# Reading a Two-Helix Interface on a Thioredoxin Domain Protein

## The starting design and how it sits

The target is a thioredoxin domain-containing protein from Mycoplasma, and the sequence here may be only one domain of it. All the structures and outcomes below are computed by a structure prediction model; no experiment has tested them.

Target sequence: MNKIKIKGIPFKLKGNPITKGEVLKFKAKGTNKKDFELESVKGTKVISIFPDINTSVCDRQTQEIARLANENKNITFISISMDTPETQSKWCAAHNIDNILIVSDEEYKEFADKTNIYITKIKKHARGFILLDENNIIQDMVLNEEIAKDPDFDLLNTWL

Starting design, a 64-residue minibinder: QNEDDEEDAEEIMEAVREFLQDDEVSPEEKIEALRYLLRFAGDVLDEEQLRAIRKAIRQAERAQ

The binder is a bundle of three helices, and the first two face the target. On helix 1, the binder's Asp5, Asp8 and Glu11 lie near the target's Lys121 and Lys123, while Ile12 and Phe19 rest on greasier ground: Phe11 and Ile122 for the first, Gly8 and Ile9 for the second. On helix 2, the binder's Glu32 pairs with the target's Lys7, and Ala33, Tyr36, Leu37, Phe40 and Ala41 follow along a surface that includes the target's Ile6, Ile9, Phe11 and Ile122. So the site mixes oily patches with a fringe of lysines.

Each question compares a mutant with the template, the best design so far. A mutant becomes the new template only if it is predicted to do better.

## The middle of helix 2

The first mutant carries three substitutions in the binder: R39I, F40L and L50K. Arg39 and Leu50, on helices 2 and 3, have no steady contact with the target. Phe40, on helix 2, lies against the target's Ile6, Pro51, Ile122, Lys124 and Ile147. May I ask you to tell me whether this mutant is predicted to bind the target less or more avidly than the template?

Prediction: More avidly, by a large margin. All three substitutions are carried forward. Yet the contacts shrink: Leu40 keeps only the target's Ile6, Ile39 grazes Thr55, Lys50 touches nothing, and Leu37 lets go of Ile9. The contacts do not explain the gain, and the three substitutions cannot be told apart.

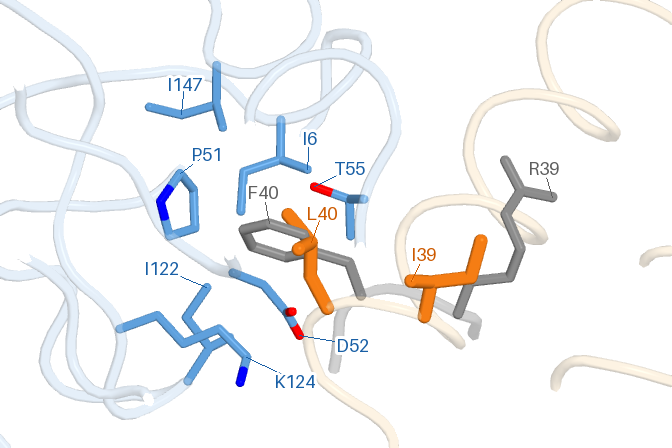
Close-up of R39I and F40L with the target's Ile6, Pro51, Asp52, Thr55, Ile122, Lys124 and Ile147; old side chains are gray, new ones orange and the target's residues blue. Only one of the repeated predictions is pictured each time, with dashes for its possible hydrogen bonds; the text goes by what most predictions agree on, which may be fewer bonds.

One helical turn further along, the binder's Val44 sits against the target's Ile122 and Lys123. Does V44I reduce the binder's predicted affinity for the target?

Prediction: Yes, affinity seems to decrease. Val44 stays in the template. Ile44 meets the same two target residues, so the contacts are silent on the cause; perhaps the extra bulk has no comfortable room.

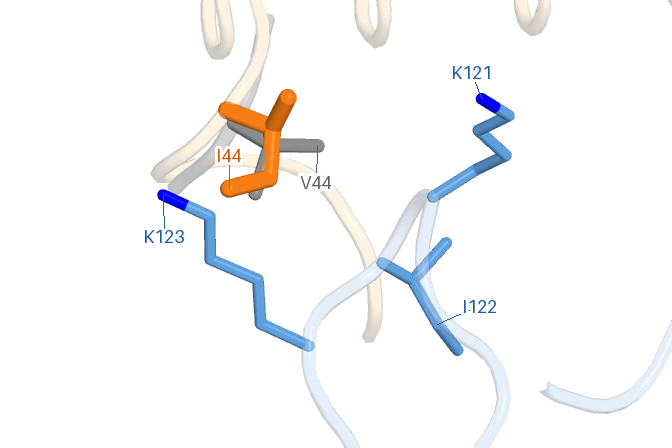
Close-up of V44I with the target's Lys121, Ile122 and Lys123.

## The face of helix 1

The binder's Ala15 lies between Ile12 and Phe19 in the sequence, and its short side chain only brushes the target's Ile9 and Pro10. Does A15L make this binder a better binder, as far as the model can tell?

Prediction: Yes, it does. A15L joins the template. Leu15 now rests against the target's Phe11, and the likely reason is simple: a larger oily side chain covers an oily neighbor that alanine is too small to reach.

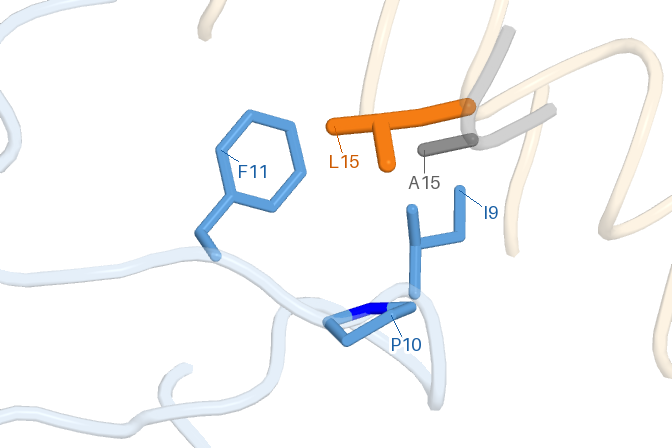
Close-up of A15L with the target's Ile9, Pro10 and Phe11.

Near the start of helix 1, the binder's Asp4 has no steady contact with the target. May I ask you to tell me whether the D4E mutant is predicted to bind less or more avidly than the template?

Prediction: Equally avidly, or close to it. The template keeps Asp4. Glu4 makes no steady contact either, and the negative charge is unchanged, so little is altered where the two proteins meet.

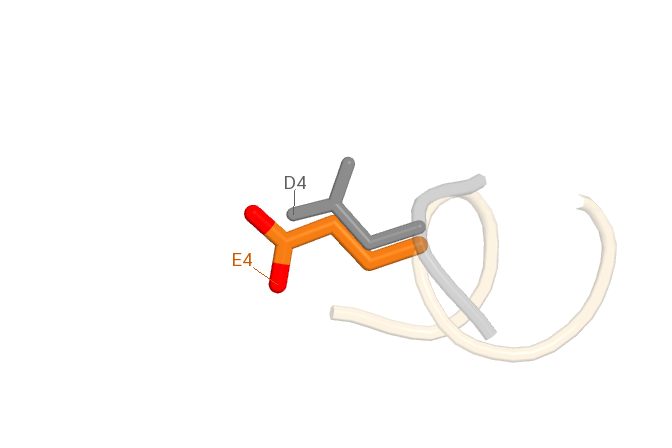
Close-up of D4E, with no target residue close enough to be drawn.

The next mutant combines D5R, D8K and L40I. In the template, the binder's Asp5 forms a salt bridge with the target's Lys123, Asp8 lies along Lys121, and Leu40 now covers Ile6, Pro51 and Ile122. Do these substitutions reduce the binder's predicted affinity?

Prediction: Yes, affinity seems to decrease, and none of the three is kept. Arg5 merely grazes the target's Lys123, while Lys8 lies against Thr120 and Lys121. Ile40 gives up Ile6 but gains Lys124, including a hydrogen bond from its own backbone. A plausible reason is that positive side chains now face positive lysines, though the share owed to L40I is unknown.

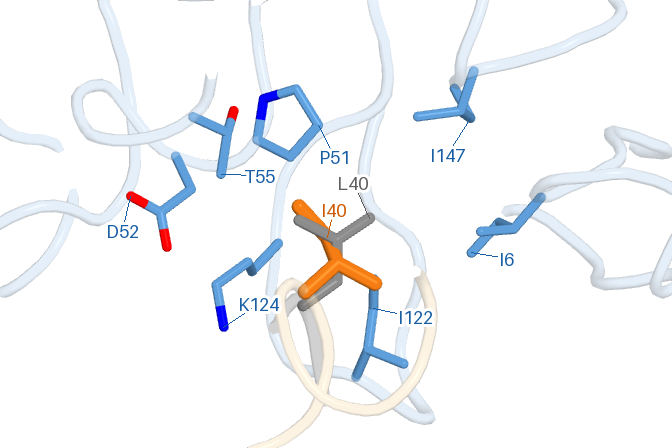
Close-up of L40I with the target's Ile6, Pro51, Asp52, Thr55, Ile122, Lys124 and Ile147.

## Where both helices approach Lys7 and Ile9

Now helix 2 takes E32V, L37W and A41Y together. In the template, the binder's Glu32 pairs with the target's Lys7, Leu37 rests on Phe11, and Ala41 sits on Ile122. Is this mutant a better binder by prediction?

Prediction: No, a far worse one. The template is unchanged. The model no longer settles on a trustworthy placement for the binder, so no new contacts can be read. Two large aromatic side chains may be too bulky for this close-fitting face, but the set cannot be separated.

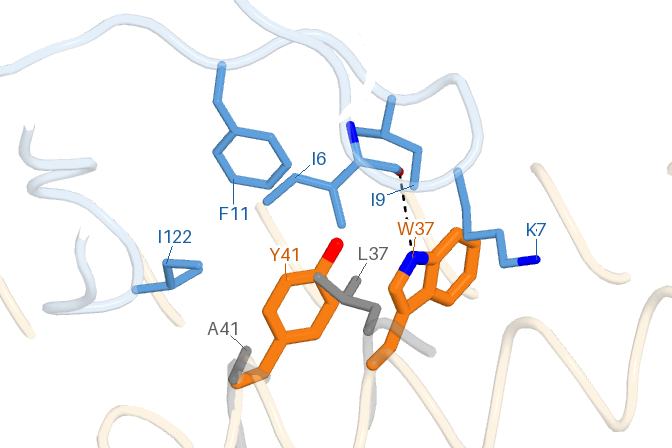
Close-up of L37W and A41Y with the target's Ile6, Lys7, Ile9, Phe11 and Ile122.

The binder's Phe19, toward the far end of helix 1, covers the target's Gly8 and Ile9. May I ask you to tell me whether the F19H mutant is predicted to bind less or more avidly than the template?

Prediction: Less avidly. Phe19 stays. His19 still meets the target's Ile9 but loses Gly8, even as Leu15 picks up Ile9. Histidine is aromatic too, but smaller and more polar, which probably suits this oily spot less well.

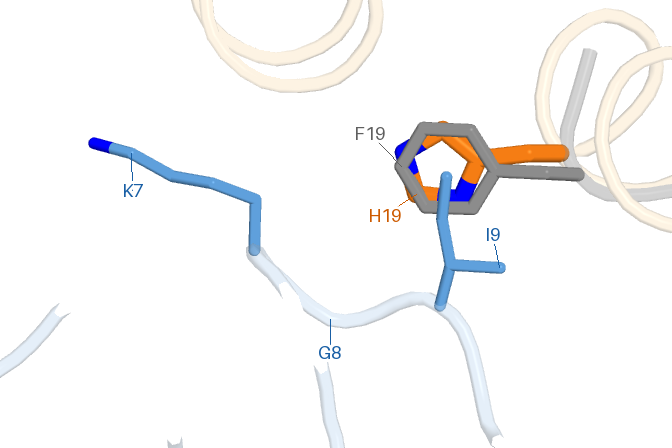
Close-up of F19H with the target's Lys7, Gly8 and Ile9.

The same F19H returns with I12A and D43E. The binder's Ile12 lies along the target's Lys121, Phe19 covers Gly8 and Ile9, and Asp43 on helix 2 has a salt bridge with Lys124. Does this trio reduce the predicted affinity?

Prediction: Yes, affinity seems to decrease, and steeply. Nothing is carried forward. His19 reaches both Gly8 and Ile9 here, but Ala12 only skims the target's Phe11 and Lys121, Glu43 has just a loose touch on Lys124, and Leu40 loses Ile6. The drop is larger than with F19H alone, so the added substitutions probably cost something, though which one matters more is open.

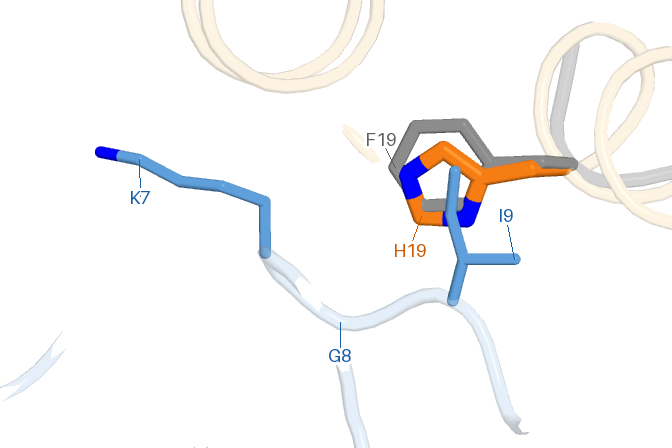
Close-up of F19H with the target's Lys7, Gly8 and Ile9.

The binder's Tyr36, on helix 2, lies against the target's Ile6, Lys7 and Ala148 and hydrogen-bonds to Arg127. Does Y36M make this binder a better binder in the model's view?

Prediction: No, a worse one. Tyr36 remains. Met36 keeps only the target's Lys7, while Leu40 gains Lys124. Methionine is oily but has neither the aromatic ring nor the hydroxyl, so the lost breadth and hydrogen bond are the likely cost.

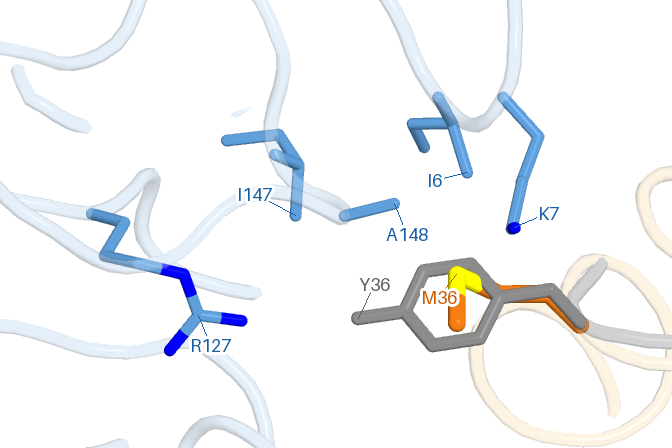
Close-up of Y36M with the target's Ile6, Lys7, Arg127, Ile147 and Ala148.

Back at Phe19, still over the target's Gly8 and Ile9, a smaller and fully oily residue is tried. May I ask you to tell me whether F19V is predicted to bind less or more avidly than the template?

Prediction: Far less avidly. Phe19 stays again. Val19 keeps Ile9 and loses Gly8, Leu15 gains Ile9, and the binder's Ala33 drops its contact with Lys7. Since valine is oily, greasiness alone seems not to be enough; the size of phenylalanine probably matters.

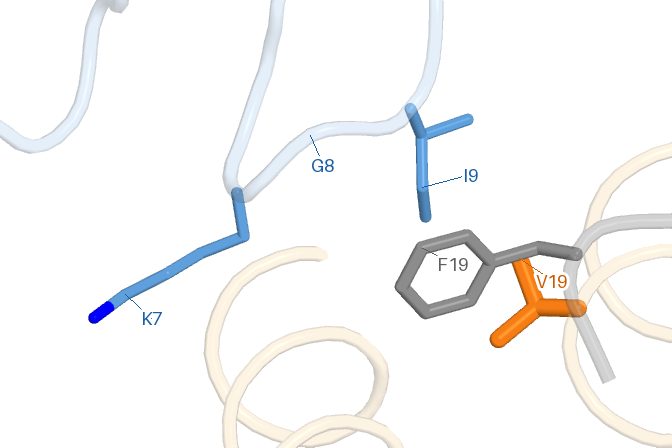
Close-up of F19V with the target's Lys7, Gly8 and Ile9.

## From the lysine fringe to the oily center and back

The next mutant joins D8S, I12L and L40N. The binder's Asp8 and Ile12 both lie along the target's Lys121, and Leu40 covers Ile6, Pro51 and Ile122. Do these substitutions reduce the predicted affinity?

Prediction: Yes, affinity seems to decrease by a large amount. The template stands. Ser8 has only light contact with Thr120 and Lys121, and Asn40 only light contact with Thr55 and Lys124, whereas Leu12 actually gains the target's Phe11 and Ile122. A polar side chain in place of Leu40 is a likely contributor, but the three are not isolated.

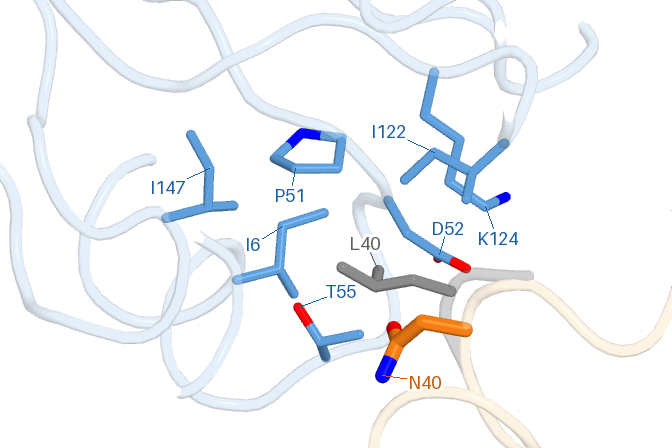
Close-up of L40N with the target's Ile6, Pro51, Asp52, Thr55, Ile122, Lys124 and Ile147.

Another trio is F19H, E32A and Y36E. The binder's Phe19 covers the target's Gly8 and Ile9, Glu32 pairs with Lys7, and Tyr36 touches Ile6, Lys7 and Ala148 besides its hydrogen bond to Arg127. Is the result a better binder by prediction?

Prediction: No, a worse one. None of the three is kept. His19 holds only Ile9; Ala32 still rests on Lys7; Glu36 keeps Tyr36's neighbors but not the hydrogen bond to Arg127. Leu15 gains Ile9, and Leu37 gains Ile6 and Ile9. F19H is already predicted to be harmful alone, which may account for part of the loss.

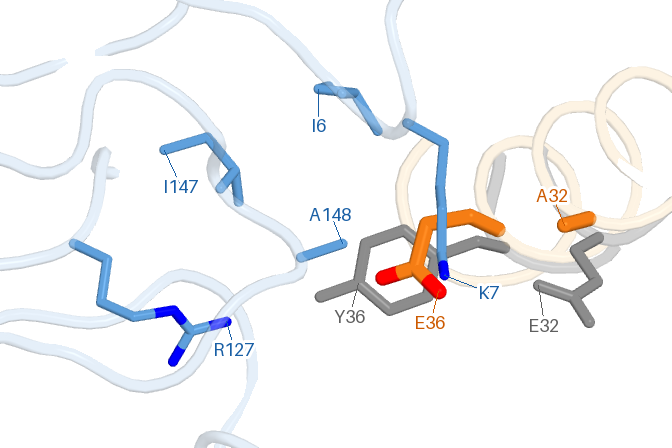
Close-up of E32A and Y36E with the target's Ile6, Lys7, Arg127, Ile147 and Ala148.

Helix 2 then takes E32I, L37M and V44A. The binder's Glu32 pairs with the target's Lys7, Leu37 rests on Phe11, and Val44 sits against Ile122 and Lys123. May I ask you to tell me whether this mutant is predicted to bind less or more avidly than the template?

Prediction: Far less avidly. The template holds. Ile32 lies on Lys7 and Met37 even gains Ile6 and Ile9 beside Phe11, but Ala44 has only faint contact with Lys121 and Ile122, and Phe19 loses Gly8. Alanine's small size may leave a gap at position 44, though the blame cannot be divided.

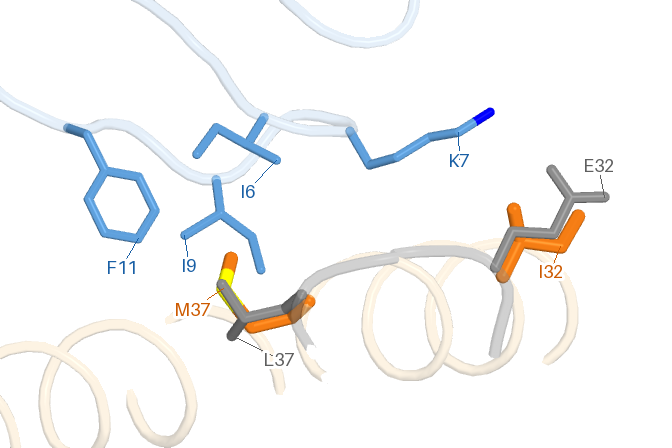
Close-up of E32I and L37M with the target's Ile6, Lys7, Ile9 and Phe11.

On helix 1, D5Y, L15Q and F19T arrive together. The binder's Asp5 has its salt bridge with the target's Lys123, Leu15 covers Phe11, and Phe19 covers Gly8 and Ile9. Do they reduce the predicted affinity?

Prediction: Yes, affinity seems to decrease markedly. All three are dropped. Tyr5 lies against Lys123, the side chain of Gln15 rests on Ile9 and hydrogen-bonds to the backbone of Pro10, and Asp8 gains a salt bridge with Lys123. Thr19, however, hardly reaches Ile9. The new polar contacts probably do not repay the oily cover lost at 15 and 19.

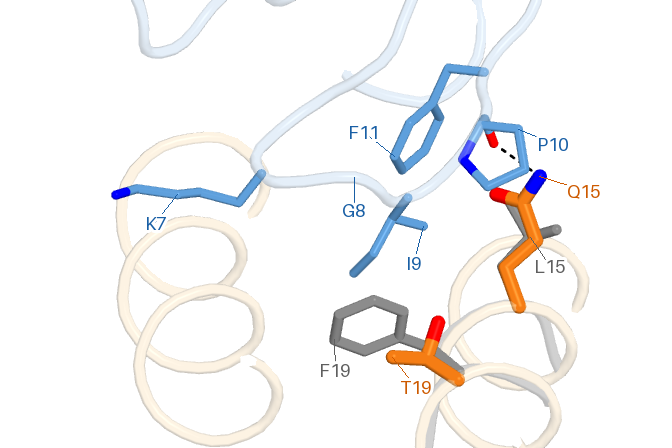
Close-up of L15Q and F19T with the target's Gly8, Ile9, Pro10, Phe11 and Lys7.

E32A and Y36E come back, now with A9G. The binder's Ala9, on helix 1, has no steady contact, while Glu32 and Tyr36 hold the target's Lys7, Ile6, Ala148 and Arg127 as before. Does this make a better binder by prediction?

Prediction: No, a worse one. The template is unchanged. Gly9 touches nothing, Ala32 rests on Lys7, and Glu36 again keeps its neighbors while losing the hydrogen bond to Arg127. That loss may matter, but glycine can also loosen a helix, so the cause stays shared.

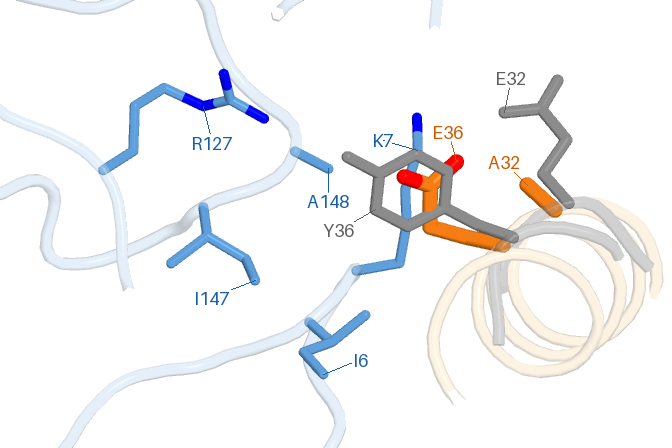
Close-up of E32A and Y36E with the target's Ile6, Lys7, Arg127, Ile147 and Ala148.

Finally, E32A stands alone, removing the binder's salt bridge with the target's Lys7. May I ask you to tell me whether this mutant is predicted to bind less or more avidly than the template?

Prediction: Equally avidly, near enough. The template keeps Glu32. Ala32 has only slight contact with Lys7, and Leu40 loses Ile6. The salt bridge seems to add little, perhaps because it lies at the edge of the interface.

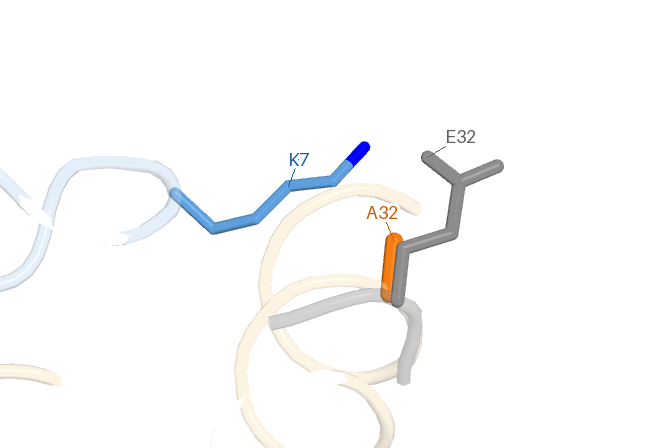
Close-up of E32A with the target's Lys7.

## The design that stands at the end

The best design by prediction carries R39I, F40L, L50K and A15L, and is expected to bind far better than the start.

Final design: QNEDDEEDAEEIMELVREFLQDDEVSPEEKIEALRYLLILAGDVLDEEQKRAIRKAIRQAERAQ

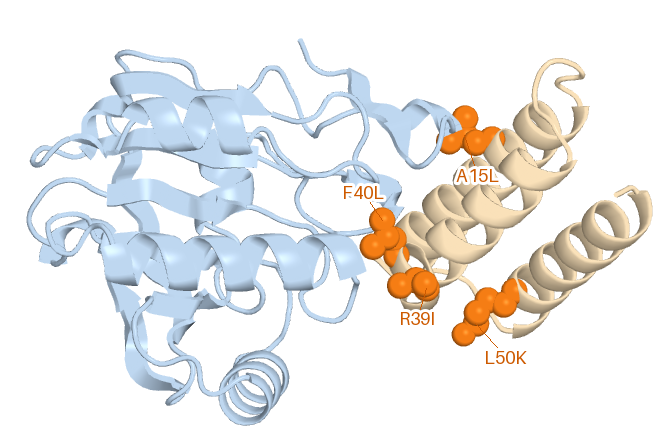
The whole final complex, with the target pale blue, the binder pale orange and the side chains that differ from the start shown as orange spheres.

## What this target wants from a binder

The predictions favor an oily core with acids around it. On helix 1, position 19 wants phenylalanine: histidine and valine each do worse alone, and threonine fails in company. Position 15 favors leucine over alanine, to cover the target's Phe11.

On helix 2, position 36 favors tyrosine, which combines breadth with a hydrogen bond to the target's Arg127; methionine is worse alone, and glutamate appears only in mutants that do worse. Position 44 favors valine over isoleucine, and alanine there belongs to a failing set. Leucine at position 40 arrives with a large gain, but its own share is unproven, and isoleucine and asparagine are tried there only in losing combinations.

Acids at positions 5, 8, 11 and 43 suit the target's Lys121, Lys123 and Lys124, though no variant tests any of them alone. Position 32 is forgiving, since alanine does about as well as glutamate.

What to avoid, then, is shrinking Phe19 or trading away Tyr36. With less certainty, because the evidence comes from combined substitutions, it also seems wise to avoid positive charge facing the lysines, polar side chains at positions 15 and 40, and large aromatics at positions 37 and 41.